# Shaping a minibinder against a RelE/ParE family toxin

The target is a RelE/ParE family toxin from a type II toxin-antitoxin system of Butyricimonas, or possibly one domain of it.

Target sequence: MRVEWSDEAWKLLDNILQECENRFGKKNVEKFLGRVKRCNQSLVGNPYMGKLEPLLEYLPLSLRTFVLHPYYKIVYYVNEFEDCIYVITLWDSRRDPEEYVKELFDEKKD

The site spans the target's strands around Tyr77, Tyr86, Ile88, Thr89 and Trp91, a leucine-rich loop from Leu55 to Leu63, and helical segments carrying Asp7, Glu8, Phe81, Glu82 and Pro97 to Phe105.

The starting binder has 66 residues: LMVQHYALRLLIANEEKRLRKHQATRRASKKGSARWKRASELIAATEAMLVKLRASKRQVERLMAQ

Its first helix supplies most of the interface, while its second rests against the target near Phe81 and Pro60. Every structure and outcome here comes from a computer prediction, and none is measured in a lab. Each candidate changes binder residues in the running best, which at first is this starting design.

## Along the first helix

What does Arg18Gln do in the first helix? Computed binding goes up. Arginine forms a salt bridge with target Glu82 and a hydrogen bond with Tyr86. Glutamine gives up the bridge, keeps Tyr86 and adds a hydrogen bond to target Glu4, so a shorter, neutral amide may suit this polar patch better. Gln18 joins the running best.

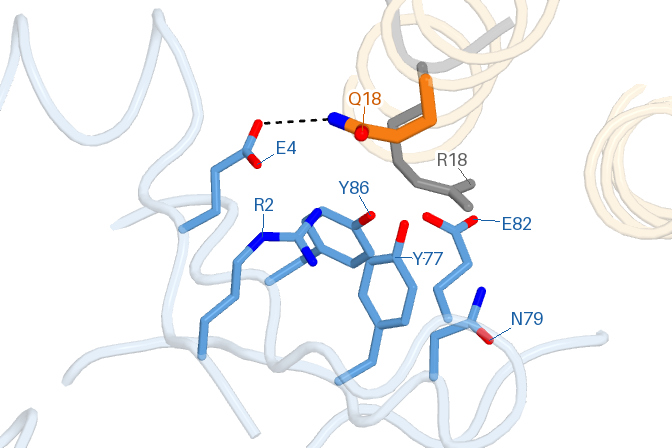
Arg18Gln, with the old side chain in gray, the new one in orange, and target residues including Glu4, Glu82 and Tyr86 in blue. In every panel, a dashed line is a polar contact in that particular model; the text counts only contacts that most of the models share.

How do Leu8Ile, Asn14Trp and Glu15His fare together? They bring computed binding down. Ile8 still meets target Leu59, His15 keeps the hydrogen bond to target Tyr77, and Trp14 spreads over the surface around Tyr86. Tryptophan also bonds to target Glu4 as binder Gln18 lets go of it, and binder Lys17 loses its salt bridge. The large ring may displace useful contacts, though its effect is not isolated.

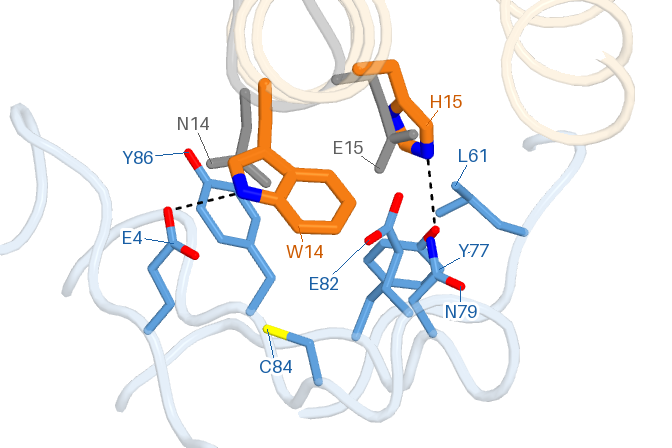
Asn14Trp and Glu15His near target Glu4, Tyr77, Glu82 and Tyr86.

Does Arg9Lys make a difference? Computed binding stays about level. Arginine has no steady partner in the running best, and lysine only grazes target Phe105. Swapping positive side chains at the rim seems to matter little, and Arg9 stays.

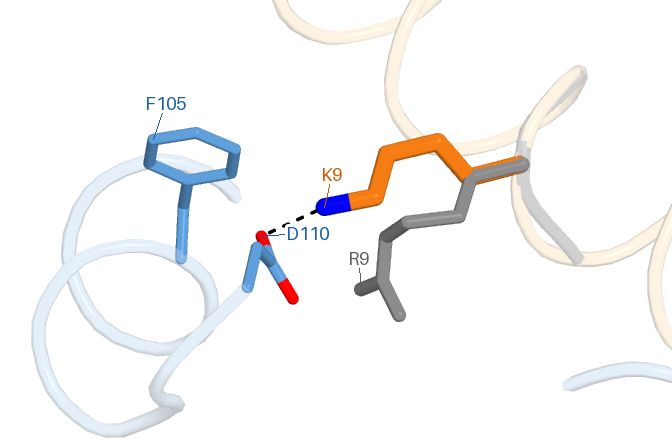
Arg9Lys beside target Phe105 and Asp110.

What about Val3Tyr, near the start of the helix? Computed binding goes down. Valine sits among target Leu56, Trp91, Glu98 and Val101, while tyrosine adds Leu55 and Pro97 and leaves Glu98. Reaching more residues does not help, perhaps because this largely hydrophobic spot suits a compact side chain better than a polar-tipped ring.

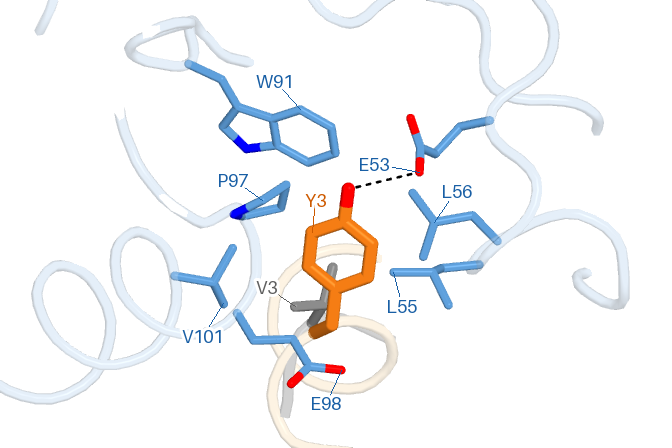
Val3Tyr among target Leu55, Leu56, Trp91, Pro97 and Val101.

What follows from Leu10Asn and Arg38Asn, one in each helix? Computed binding drops sharply, and the binder can no longer be placed reliably. In the running best, Leu10 lies against target Glu8, Ile88 and Thr89, and Arg38 bonds to the backbone of target Phe81. Short, polar asparagine is probably a poor substitute for one or both.

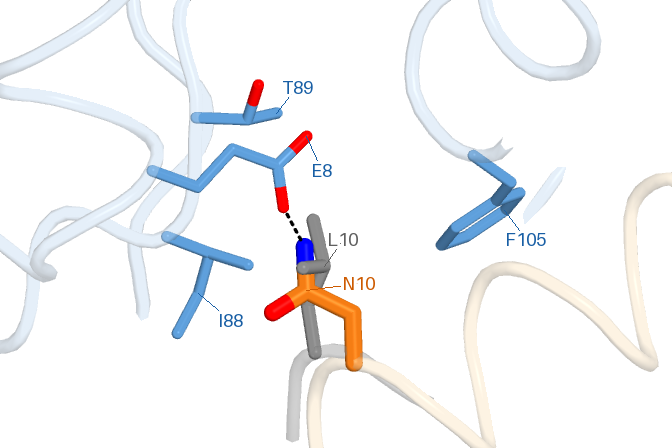
Leu10Asn with target Glu8, Ile88, Thr89 and Phe105.

How does the design respond to Val3Ile with Ala7Met? Computed binding rises. Isoleucine occupies much the same spot as valine, trading target Leu56 for Pro97. Where alanine meets only target Leu56, methionine also reaches Leu63, Ile88, Thr89 and Trp91. Its flexible nonpolar chain plausibly fills spare room between loop and strands, although this candidate cannot divide the credit. Both changes carry forward.

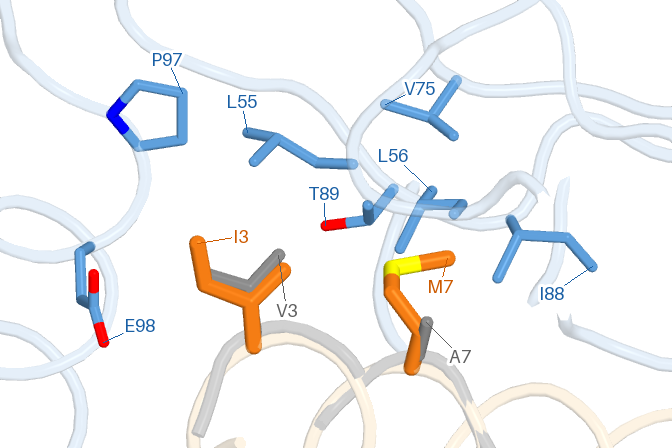
Val3Ile and Ala7Met near target Leu56, Ile88, Thr89 and Pro97.

## Around target Thr89 and on the second helix

Where do Ile3Val, Tyr6Phe and Thr46Ile lead? Computed binding falls. Position 3 keeps most of its neighbors, and position 46 only brushes target Glu82 in either form. Phenylalanine preserves tyrosine's packing against target Val101 and Leu104 but lacks the hydroxyl that bonds to Thr89. That missing bond is one possible cause.

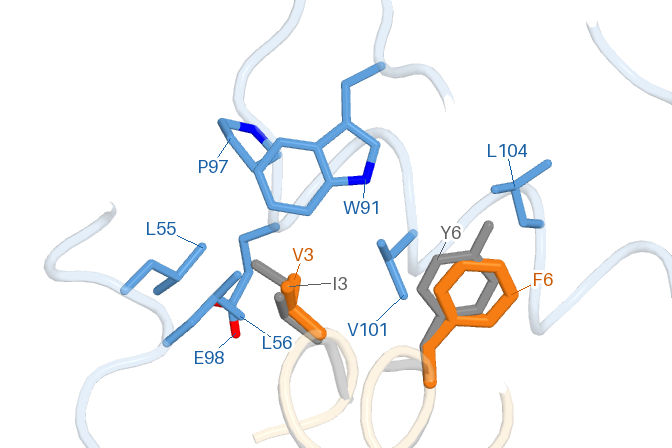
Ile3Val and Tyr6Phe with target Trp91, Pro97, Val101 and Leu104.

What happens when Glu47Arg reverses a charge on the second helix? Computed binding is essentially unchanged. Neither side chain holds a steady contact with the target, which probably explains the indifference. The running best keeps Glu47.

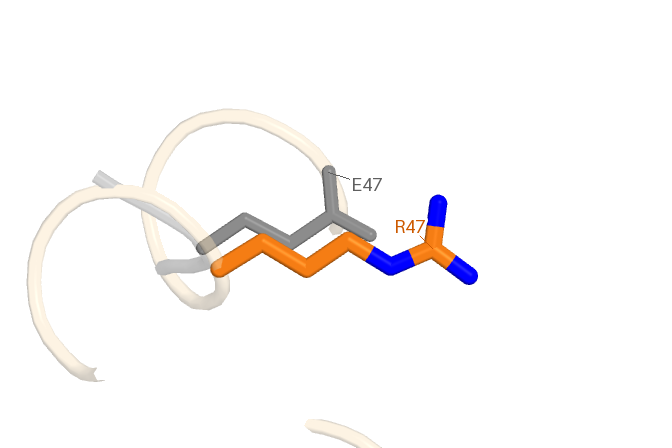
Glu47Arg, with no target residue close enough to be drawn.

And if Tyr6Phe comes with Ala45Pro and Val60Thr? Computed binding goes down. Proline rests on target Phe81 as alanine does, though binder Glu41 loses touch with that ring, and position 60 stays off the interface. Phe6 gains target Phe105 but again lacks the bond to Thr89, a loss now shared by two setbacks.

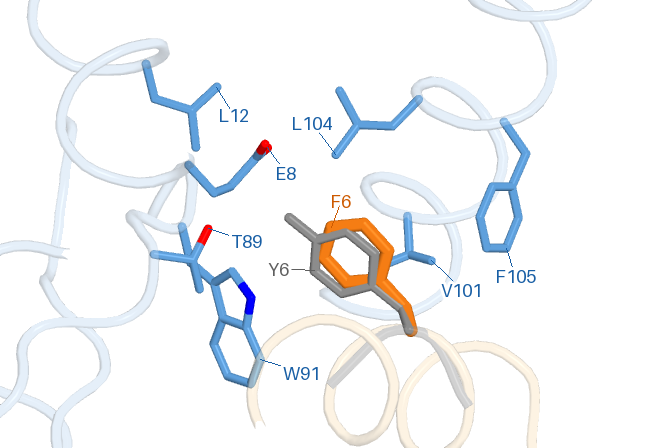
Tyr6Phe among target Glu8, Thr89, Val101, Leu104 and Phe105.

What does Val60Thr do alone? It leaves computed binding about where it was and is not kept. Neither valine nor threonine engages the target from this far end of the second helix, so the previous decline more likely comes from Tyr6Phe or Ala45Pro.

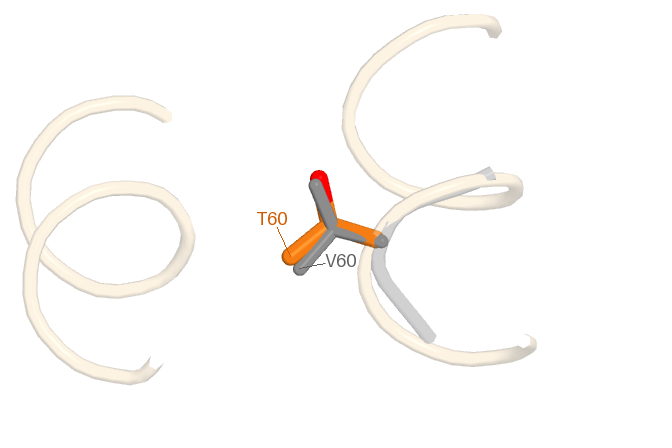
Val60Thr, with no target residue near enough to show.

## Across both helices

How does a candidate with Ile3His, Lys21His and Leu53Asp compare? Its computed binding is far lower. His3 keeps target Trp91 and Glu98 but loses Pro97 and Val101, His21 forfeits lysine's salt bridge to target Glu4, and Asp53 hardly reaches target Pro60, where leucine packs. Making two nonpolar contacts polar while removing a charge pair may well compound the cost.

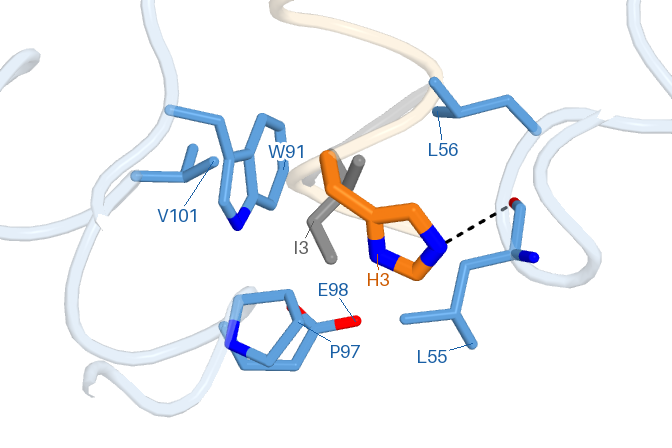
Ile3His beside target Trp91, Pro97, Glu98 and Val101.

Do Glu47Arg and Val60Thr behave differently as a pair? Computed binding holds roughly steady, as it does with each alone. Both positions still lack a regular target partner, and a new contact between binder Gln4 and target Leu59 brings no evident benefit. Neither change is adopted.

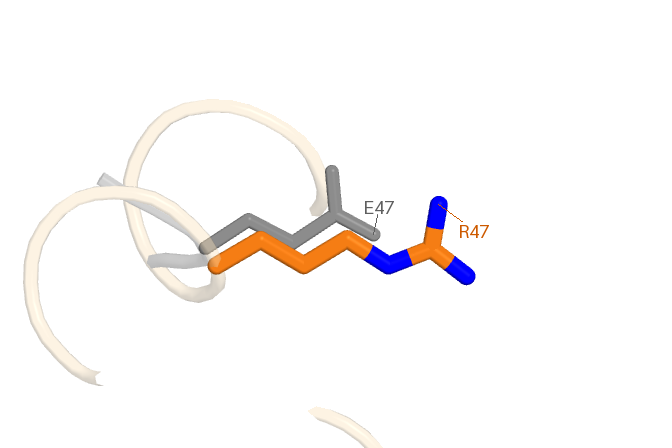
Glu47Arg, without any target residue in drawing range.

What comes of pairing Tyr6Phe with Arg9Lys? Computed binding declines. Lys9 packs against target Phe105, whereas arginine in this running best sits near the like charge of target Lys108. Phe6 once more lacks the bond to target Thr89, and binder Met7, Leu10 and Asn14 slip off target Ile88. Since Arg9Lys alone was neutral in an earlier design, the missing hydroxyl is the likelier cause.

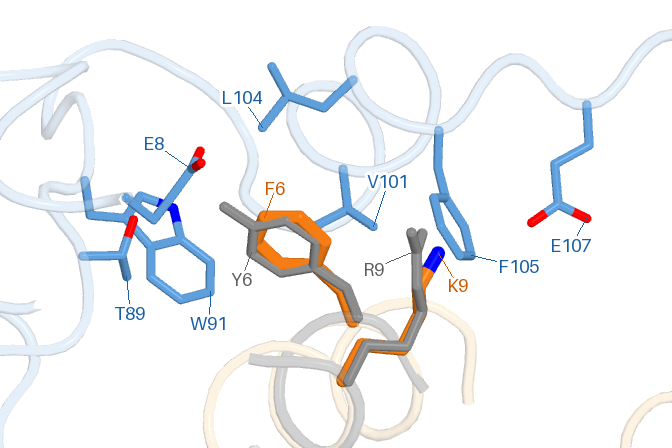
Tyr6Phe and Arg9Lys near target Thr89, Val101, Leu104 and Phe105.

What is the effect of Lys52Leu and Leu53Val, neighbors on the second helix? They send computed binding down. Leu52 meets target Pro60 as lysine does, but the shorter Val53 only skims it, and binder Ser56 loses it. Binder Met7 and Asn14 also leave target Ile88. Position 53 may need leucine's reach to stay seated on the loop.

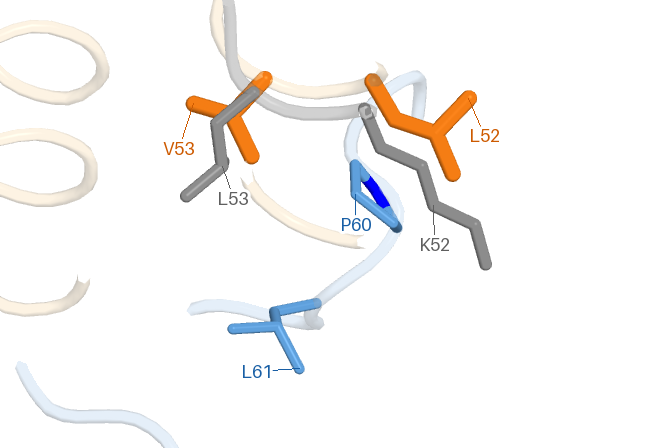
Lys52Leu and Leu53Val beside target Pro60 and Leu61.

## The hydrophobic center and its edges

How do Leu10Gly and Lys21Leu affect the design? Computed binding goes down. Without a side chain, Gly10 gives up leucine's packing against target Glu8 and Thr89 and scarcely meets Ile88. Uncharged Leu21 cannot keep the salt bridge to target Glu4. Either loss could contribute, as could glycine's tendency to loosen a helix.

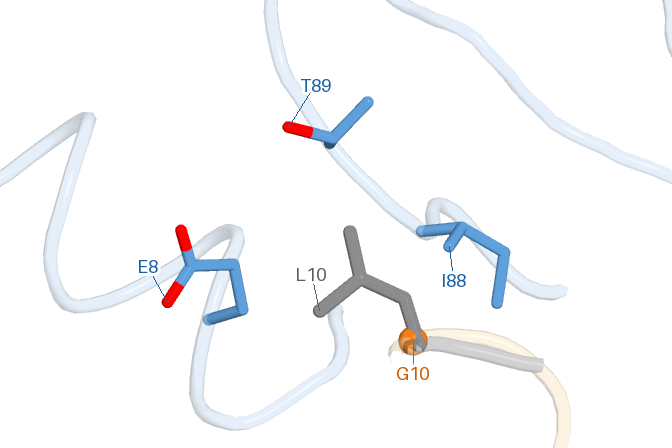
Leu10Gly opposite target Glu8, Ile88 and Thr89.

What if Leu10Tyr, Leu11Phe and Lys17Phe put three aromatic rings on the first helix? Computed binding falls steeply, leaving no trustworthy placement from which to read new contacts. In the running best, both leucines meet target Ile88, Leu11 also lies against target Leu61, Leu63 and Tyr77, and Lys17 pairs with target Asp7. The rings may crowd the center, and Phe17 cannot supply that charge.

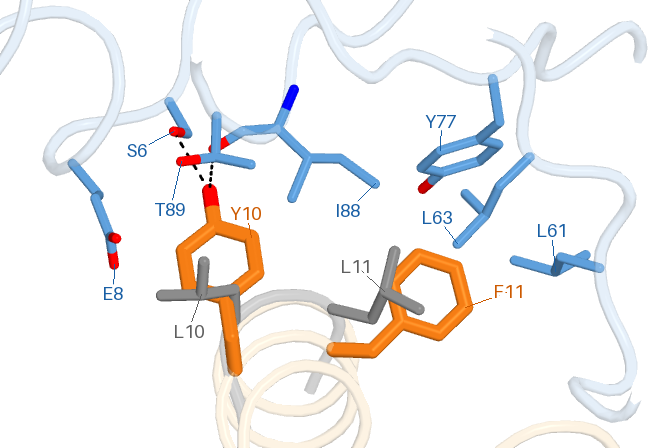
Leu10Tyr and Leu11Phe with target Leu61, Leu63, Tyr77, Ile88 and Thr89.

Which way do Gln4Val, Met49His and Leu53Met move things? Computed binding goes down by a wide margin. Valine touches target Leu59 but cannot make glutamine's hydrogen bond to the Leu55 backbone. His49 leaves target Leu61, and Met53 shifts there from Pro60. Binder Met7, Leu10 and Asn14 also lose target Ile88, suggesting that disturbing the loop contacts unsettles the center.

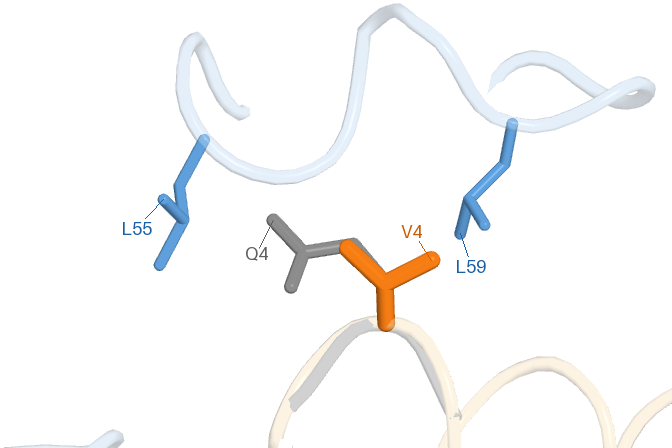
Gln4Val next to target Leu55 and Leu59.

How about Leu11Met with Leu42Lys? This pair lowers computed binding. Met11 gains target Leu59 but loses Ile88, as do binder Met7 and Asn14. Lys42 keeps target Phe81 but loses Glu82, forming no salt bridge despite the opposite charge, and binder Arg38 loses its bond to the Phe81 backbone. Leucine may simply fit better at either position.

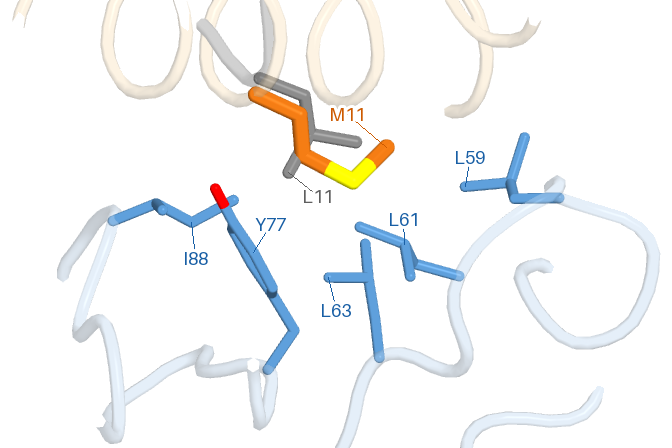
Leu11Met among target Leu59, Leu61, Leu63, Tyr77 and Ile88.

What results from Leu1Gly, Ile3Val and Ala45Pro? Computed binding goes up, and all three enter the running best. Gly1 drops a glancing contact with target Glu98, Val3 keeps isoleucine's partners, and Pro45 stays on target Phe81 while binder Glu41 leaves it. These contacts do not explain the gain. Ile3Val and Ala45Pro each appeared in a setback alongside Tyr6Phe, which strengthens the case for tyrosine.

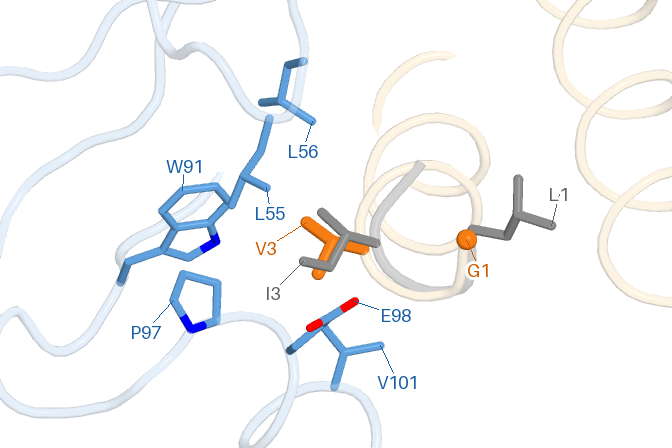
Ile3Val and Leu1Gly near target Trp91, Pro97, Glu98 and Val101.

## The whole interface

That candidate is the overall best, with computed binding far above the start. It carries Leu1Gly, Ala7Met, Arg18Gln and Ala45Pro, with position 3 back at valine.

Final sequence: GMVQHYMLRLLIANEEKQLRKHQATRRASKKGSARWKRASELIAPTEAMLVKLRASKRQVERLMAQ

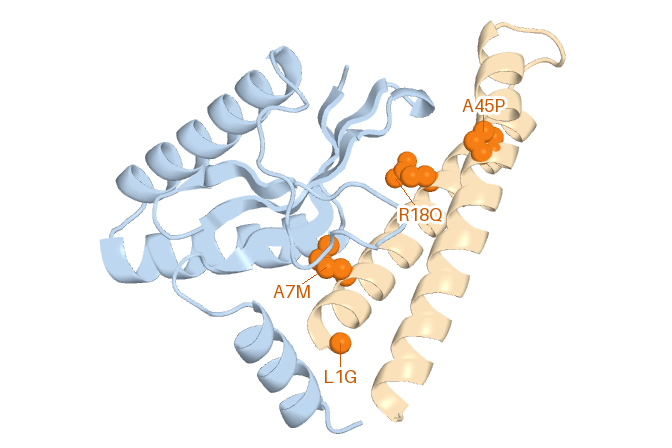
The final complex, with the target in pale blue, the binder in pale orange and side chains that differ from the start as orange spheres.

The predictions favor a first helix with a closely fitted aliphatic face: valine or isoleucine at 3 against target Trp91 and Val101, methionine at 7 reaching between loop and strands, and leucines at 10 and 11 over target Ile88. The evidence for 7, 10 and 11 comes only from combined changes.

Around that face, they favor well-placed polar groups. The best supported are binder Gln18, bonded to target Glu4 and Tyr86, and binder Tyr6, whose hydroxyl meets target Thr89. More tentatively, they favor keeping Gln4 against the target's Leu55 backbone, and Lys17 and Lys21 opposite target Asp7 and Glu4. On the second helix they favor nonpolar Leu42, Met49 and Leu53 against target Phe81, Leu61 and Pro60, respectively, and they accept proline at 45.

The swaps tried at binder positions 9, 47 and 60 make little difference on their own. Designs score lower in predicted binding when they put aromatic rings at 3, 10, 11 or 14, make the hydrophobic contacts polar, shorten the leucines at 10 or 53, or remove the hydroxyl of Tyr6.